# Side-chain swaps in a nanobody against acylphosphatase

Target, a bacterial acylphosphatase: MMRLEAKIKGVVQGVGYRFYTVRKAREYGLVGYVKNLPNGNVLVVAEGEKGLLEDFLNDLRIGPYGAHVSGVEVNWSERTEGFKDFTVAF

Starting nanobody, numbered sequentially along its chain: QVQLVESGGGMVQPGGSLRLSCAASGFTFSLYVMAWVRRAPGKGPEWVSTILGYGSTTRYADSVKGRFTISRDNAKNTLYLQMNSLKPEDTALYYCARHIRGGNPFSPSGYKYWGQGTQVTVSS

A model of the two together, with the target as the first chain:
Amino acid sequence: MMRLEAKIKGVVQGVGYRFYTVRKAREYGLVGYVKNLPNGNVLVVAEGEKGLLEDFLNDLRIGPYGAHVSGVEVNWSERTEGFKDFTVAF
Amino acid sequence: QVQLVESGGGMVQPGGSLRLSCAASGFTFSLYVMAWVRRAPGKGPEWVSTILGYGSTTRYADSVKGRFTISRDNAKNTLYLQMNSLKPEDTALYYCARHIRGGNPFSPSGYKYWGQGTQVTVSS
Repeated sequence: MMRLEAKIKGVVQGVGYRFYTVRKAREYGLVGYVKNLPNGNVLVVAEGEKGLLEDFLNDLRIGPYGAHVSGVEVNWSERTEGFKDFTVAF
Repeated sequence: QVQLVESGGGMVQPGGSLRLSCAASGFTFSLYVMAWVRRAPGKGPEWVSTILGYGSTTRYADSVKGRFTISRDNAKNTLYLQMNSLKPEDTALYYCARHIRGGNPFSPSGYKYWGQGTQVTVSS
């Protein structure tokens, strides 16, 4: 079990990015959350099997149609919070 | 209500093939990791194979690698297991299982909802 924190930069709010993220995370069996940040970026926190998290991260770099991902800041850790589902946070 | 119904089991000779199917209903099938888990007579559950909701990533127990292929058809809400080169030790009740998000996808403990199972018997 690993933890992924990803800050998604670009045109990523108001373009369906959070819905895309929840759908993808659930398809990979991951738990955690996605959140809009005040600066216009999106924060994704995901926990699960590392290989699946790596595949998920690749999807986050692409994003949905209409989004423009200009960069992703990635932090990995072995610390987990014991989330029970993958949700939108506020 | 989550429903999983396995089928396609039967008796075969060693070296034979079978294809198992699992009809899923009561949930959005494509959003869930799915697995086959088997229970041999007198033994606990053994994880066999896992497939992601998107369908491209698969994993197999070492005992079945190269012989079994997991697949899914999300348009038909159906999970499959193609079993080739069957051995007597593959004799078991085979279950279709839906993953618990955050659980270990490569262990029976990561799965909550199970079908009734379909029997596979490999003998001369």

All structures and binding effects described here are computed, not measured.

## Variant 1: R101D

Problem: What happens when Arg101, in the nanobody's CDR3 loop, becomes a negatively charged aspartate?

Solution: The modelled interaction gets much weaker. Arg101 rests against the target's Arg26 and Gly29, which puts two positive charges close together. Aspartate might seem a better partner for Arg26, but the variant cannot be placed reliably on the target. Perhaps the long arginine side chain offers more than the repulsion costs.

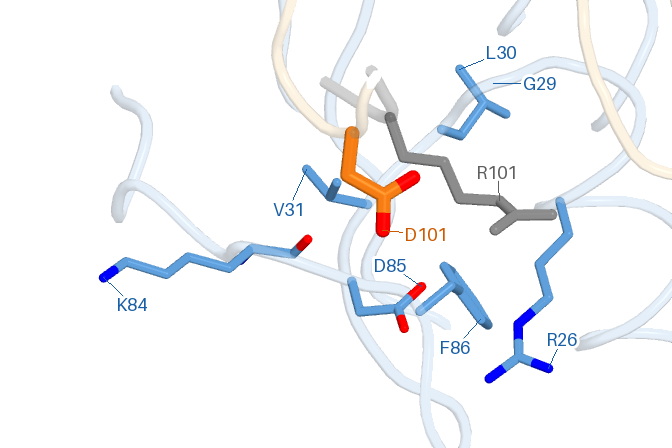
R101D, overlaid on the earlier pose near target Arg26, Gly29 and Asp85, with the old side chain gray, the new one orange and target residues blue. In every panel, a dashed line is a polar contact in that particular model; a bond that most other predictions lack is treated as absent in the text.

## Variant 2: R101L

Problem: How does an uncharged leucine fare at the same CDR3 position?

Solution: R101L is also expected to hurt badly. Leucine removes the like charge beside target Arg26 and could in principle pack there, yet no dependable binding arrangement emerges. Hydrophobic bulk alone does not appear to replace arginine.

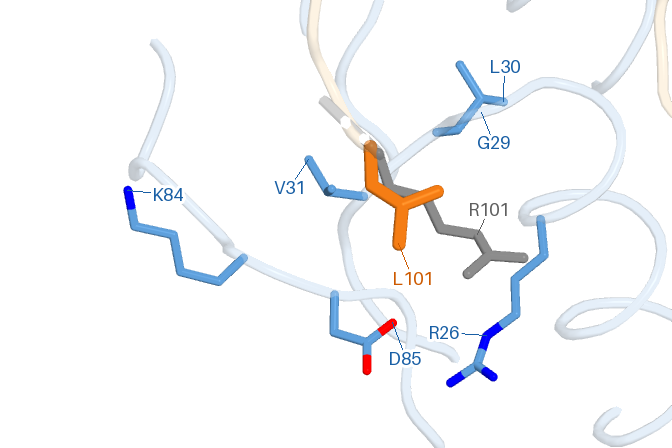
R101L beside target Arg26, Gly29 and Asp85.

## Variant 3: T57E

Problem: Thr57 lies in the nanobody's CDR2. What does a glutamate do there?

Solution: Predicted binding falls sharply. Thr57 has no consistent target contact in the starting design, and the variant's placement is uncertain, so contacts do not explain the loss. One possibility is that a longer, acidic side chain is unwelcome near the target's Asp55.

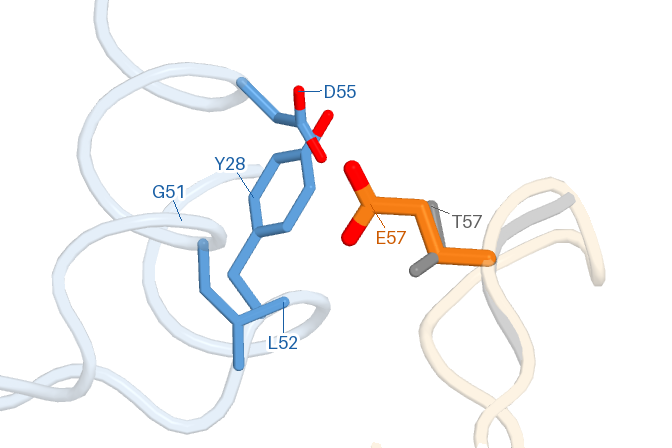
T57E, overlaid on the earlier pose, with target Tyr28, Leu52 and Asp55.

## Variant 4: G102V

Problem: What follows from swapping Gly102 in CDR3 for valine?

Solution: The swap is expected to hurt a great deal. Gly102 forms a backbone-to-backbone hydrogen bond with target Gly29, whereas the valine variant finds no convincing fit. A branched side chain may prevent the close approach or loop shape that glycine allows.

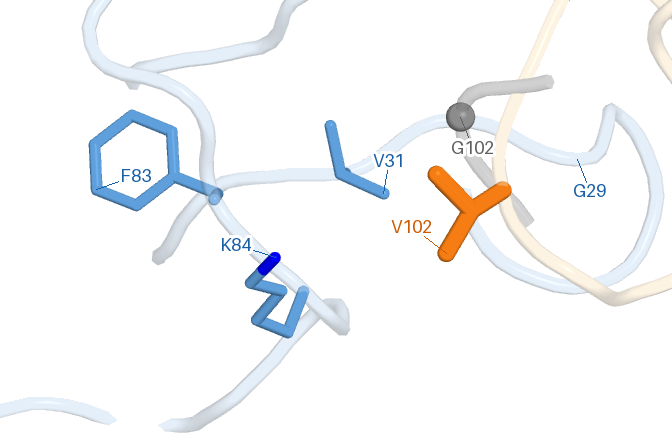
G102V near target Gly29, Val31 and Phe83.

## Variant 5: Y54S

Problem: In CDR2, the aromatic Tyr54 becomes a small, polar serine. Which way does the prediction move?

Solution: The modelled interaction gets much stronger, and Y54S is carried forward. Tyr54 only grazes the target's Lys24 and Glu27, and serine keeps just a light touch on Glu27. No new contact accounts for the gain. The ring may simply have been awkward to accommodate beside these charged residues.

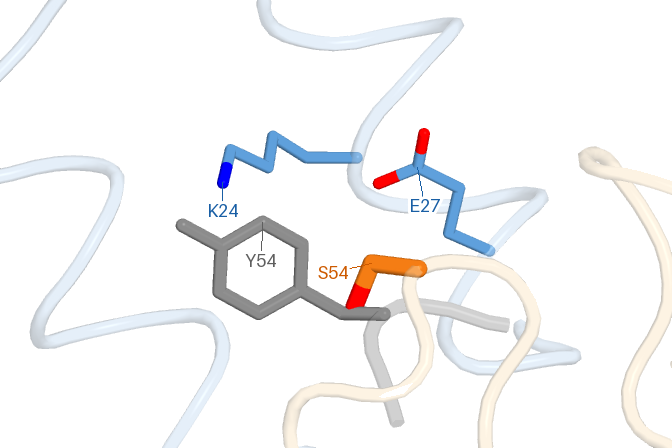
Y54S with target Lys24 and Glu27.

## Variant 6: P105V

Problem: With Y54S in place, what is the effect of replacing Pro105 in CDR3 with valine?

Solution: P105V makes the computed interaction far weaker. Pro105 lies against target Glu49. In the variant the nanobody sits differently, with Val105 against target Tyr28 and its backbone hydrogen-bonded to that of target Glu27. Proline restricts the backbone, so it may hold CDR3 in a shape suited to the earlier arrangement.

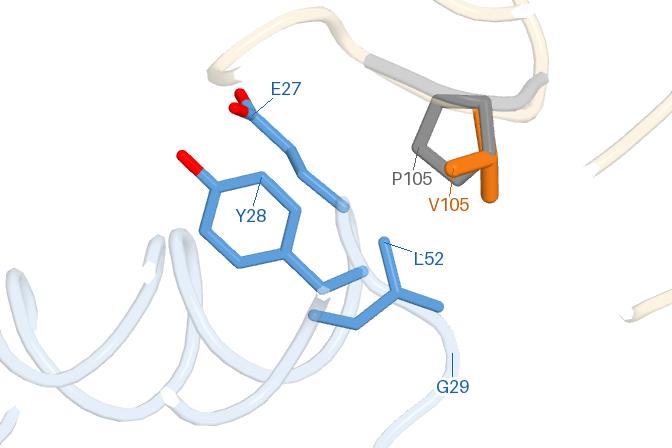
P105V, with the old binder overlaid on the new pose, near target Glu27 and Tyr28.

## Variant 7: G103A

Problem: Alanine in place of Gly103 adds a methyl group to CDR3. Does it matter?

Solution: G103A is expected to help, and it joins Y54S in the best design so far. Both residues merely brush the target's Met1, so the contacts leave the gain unexplained. Alanine is less flexible than glycine and might steady the loop.

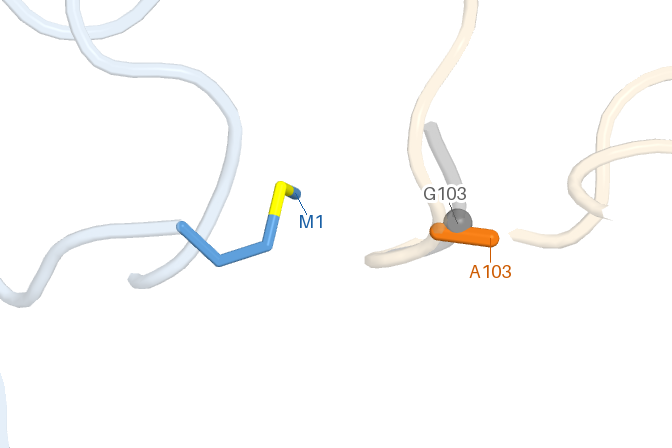
G103A next to target Met1.

## Variant 8: R101F

Problem: In the Y54S/G103A design, how does phenylalanine compare with Arg101 in CDR3?

Solution: Modelled binding is much weaker. Phenylalanine preserves the packing against target Arg26 and Gly29, but in this design Arg101 also forms a salt bridge with target Asp85, which a neutral ring cannot make. Taken with the aspartate and leucine results, this suggests that the position needs both reach and positive charge.

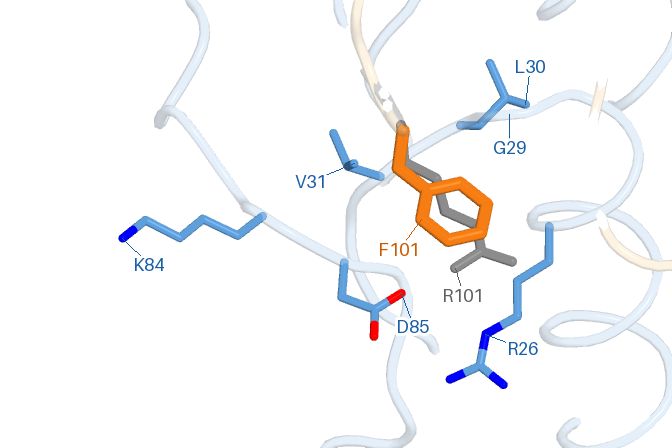
R101F among target Arg26, Gly29 and Asp85.

## Variant 9: L52V

Problem: What comes of shortening the nanobody's Leu52, in CDR2, to valine?

Solution: The modelled interaction gets stronger, so L52V is kept. Like the leucine, valine nestles against the target's Tyr28 and Leu52, both in helices. The difference appears nearby, where nanobody Thr57 now meets target Leu52 and hydrogen-bonds to target Asp55. A smaller hydrophobic side chain plausibly lets CDR2 settle closer.

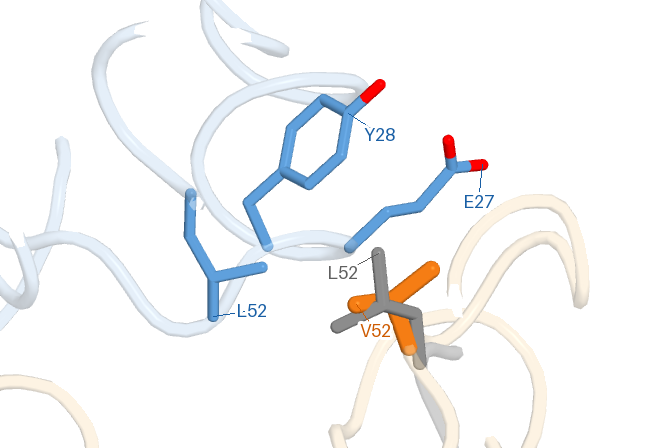
Nanobody swap L52V with the target's Glu27, Tyr28 and Leu52.

## Variant 10: N104W

Problem: Starting from L52V/Y54S/G103A, Asn104 in CDR3 becomes tryptophan. What is the result?

Solution: This swap is expected to hurt severely. Asn104 hardly reaches target Met1, while tryptophan leans on target Glu49. However, the nanobody's Val52 and Thr57 both lose their packing against target Leu52. The large ring seems to gain its own contact at the price of displacing CDR2.

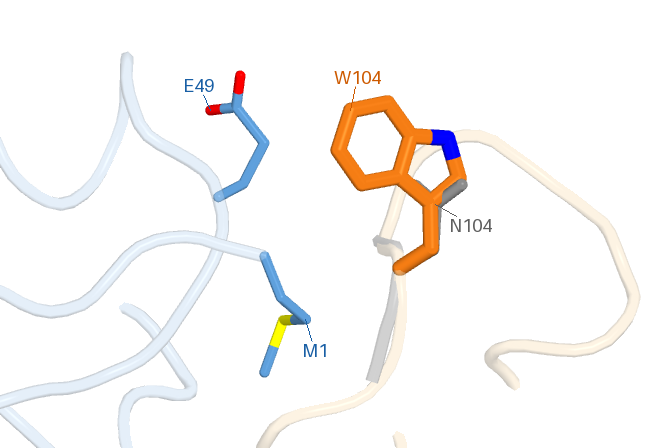
N104W with target Met1 and Glu49.

## Variant 11: S54Y

Problem: What if Ser54 in CDR2 returns to tyrosine, now that L52V and G103A are present?

Solution: The predicted interaction weakens. Tyrosine makes fuller contact with target Glu27 than serine's light touch, but nanobody Thr57 no longer rests on target Leu52. Both directions of this swap therefore favor serine, possibly because bulk here disturbs the seating of the loop.

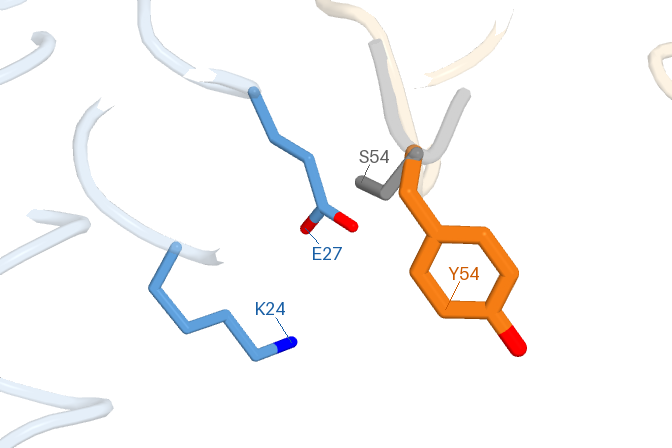
S54Y beside target Lys24 and Glu27.

## Variant 12: V33I

Problem: How does the best design so far respond when Val33 in CDR1 becomes isoleucine?

Solution: Computed binding is essentially unchanged, and valine stays. Both side chains sit against target Tyr28, and isoleucine also reaches target Gly29. There appears to be room for one more carbon, though the added contact brings no clear benefit.

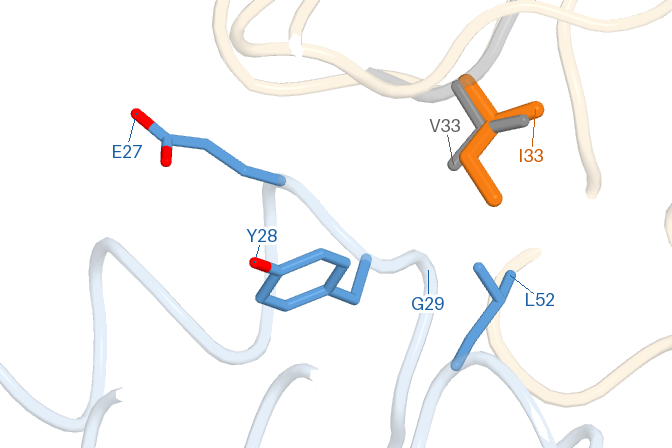
V33I near target Tyr28 and Gly29.

## Variant 13: G102V

Problem: What does valine at CDR3 position 102 do in the L52V/Y54S/G103A background?

Solution: Once again, the modelled interaction gets far weaker. Glycine still bonds to the backbone of target Gly29, and with valine the nanobody has no well-defined position. The same result in two backgrounds points to a local need for glycine.

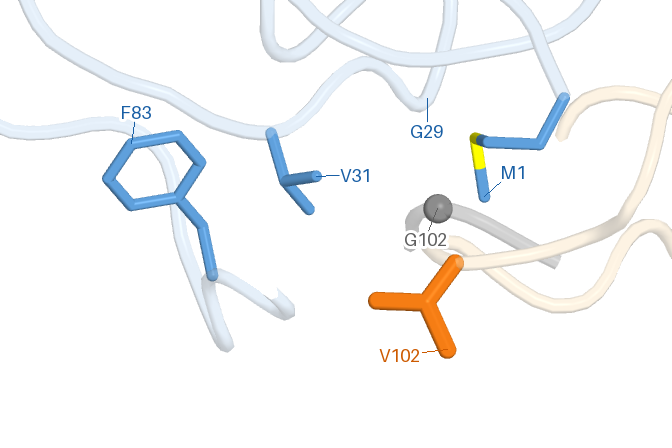
G102V with target Met1, Gly29, Val31 and Phe83.

## Variant 14: S56T

Problem: Ser56 in CDR2 becomes threonine, keeping a hydroxyl and adding a methyl group. How does the variant fare?

Solution: S56T is expected neither to help nor to hurt, and it is not carried forward. Either residue only skims target Tyr28, which fits a peripheral position that tolerates a modest change.

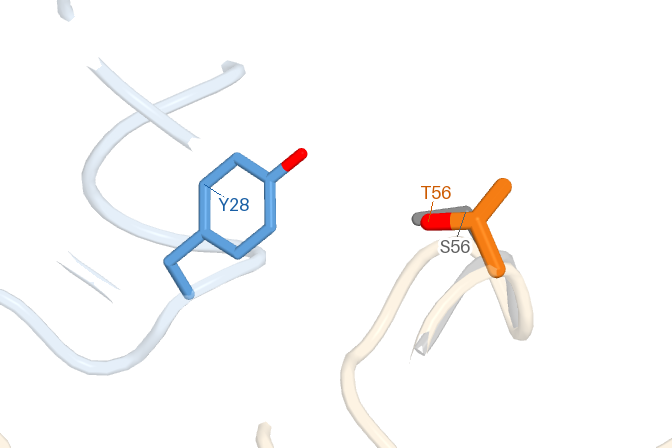
S56T next to target Tyr28.

## Variant 15: S30K

Problem: What is the effect of a positively charged lysine in place of Ser30 in CDR1?

Solution: The modelled interaction stays about the same, so serine remains. Lysine could in principle pair with target Glu27, but like serine it makes only glancing contact. A flexible, probably exposed charge may add little unless it is held against a partner.

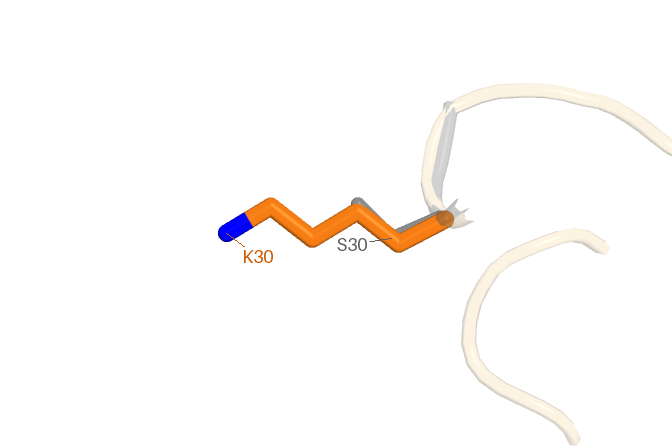
S30K, with no target residue close enough to be drawn.

## Variant 16: P105R

Problem: How does the prediction change when arginine replaces Pro105 in CDR3?

Solution: Expected binding drops steeply. Proline now lies against target Glu49 and Leu52. Arginine keeps the Leu52 contact, forms salt bridges with target Glu49 and Asp55, and hydrogen-bonds to the backbone of target Gly51. Meanwhile, nanobody Val52 and Thr57 come away from target Leu52, and Thr57 loses its hydrogen bond to Asp55. The new charge pairs apparently cannot make up for this, and as with P105V, losing proline's rigidity may contribute.

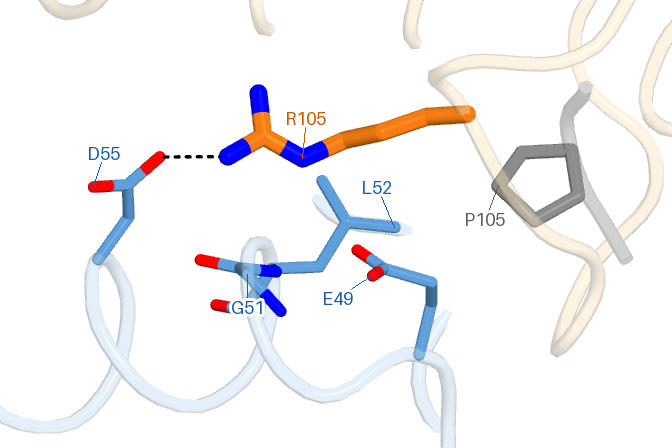
P105R among target Glu49, Gly51, Leu52 and Asp55.

## Variant 17: V33F

Problem: What happens when Val33 in CDR1 becomes an aromatic phenylalanine?

Solution: V33F is expected to hurt greatly. Valine fits against target Tyr28, whereas the phenylalanine variant yields no trustworthy complex. Since isoleucine is tolerated, the ring probably exceeds the available space.

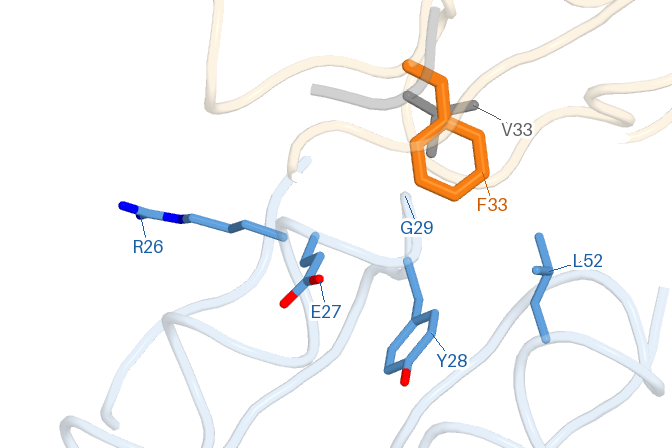
V33F near target Glu27, Tyr28, Gly29 and Leu52.

## L52V/Y54S/G103A and what the target wants

The best design of the series is L52V/Y54S/G103A, with a predicted interaction far stronger than that of the starting nanobody and a confidently modelled interface.

Its sequence: QVQLVESGGGMVQPGGSLRLSCAASGFTFSLYVMAWVRRAPGKGPEWVSTIVGSGSTTRYADSVKGRFTISRDNAKNTLYLQMNSLKPEDTALYYCARHIRGANPFSPSGYKYWGQGTQVTVSS

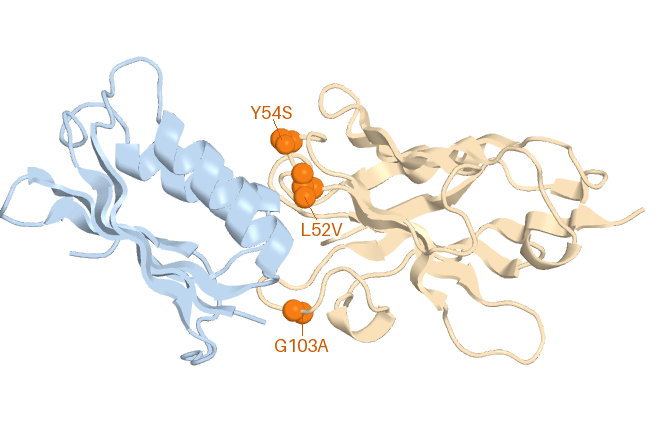
The whole complex, with the target pale blue, the nanobody pale orange and the L52V/Y54S/G103A side chains as orange spheres.

Against the target's helices, the predictions favor compact hydrophobic side chains. Valine or isoleucine at nanobody position 33 meets target Tyr28, and valine at position 52 meets target Tyr28 and Leu52. Nanobody Thr57 extends this patch by touching target Leu52 and hydrogen-bonding to Asp55, while a small serine is preferred to tyrosine at position 54.

In CDR3, they favor Arg101 for its packing and its salt bridge to target Asp85, Gly102 for its backbone bond to target Gly29, alanine at position 103, and Pro105 against target Glu49 and Leu52. The nanobody's Gly53 bonds to the backbone of target Glu27, His99 rests on target Gly29, and Phe106 on target Glu49, although no variant tests these positions.

The predictions argue against aromatic bulk at nanobody positions 33, 54 and 104, glutamate at 57, and replacing Arg101, Gly102 or Pro105. The swaps at the peripheral positions 30 and 56 make little difference. Above all, they favor keeping CDR2 seated on the target's Leu52 and Asp55, since each swap that gains a contact of its own while loosening that patch is expected to hurt.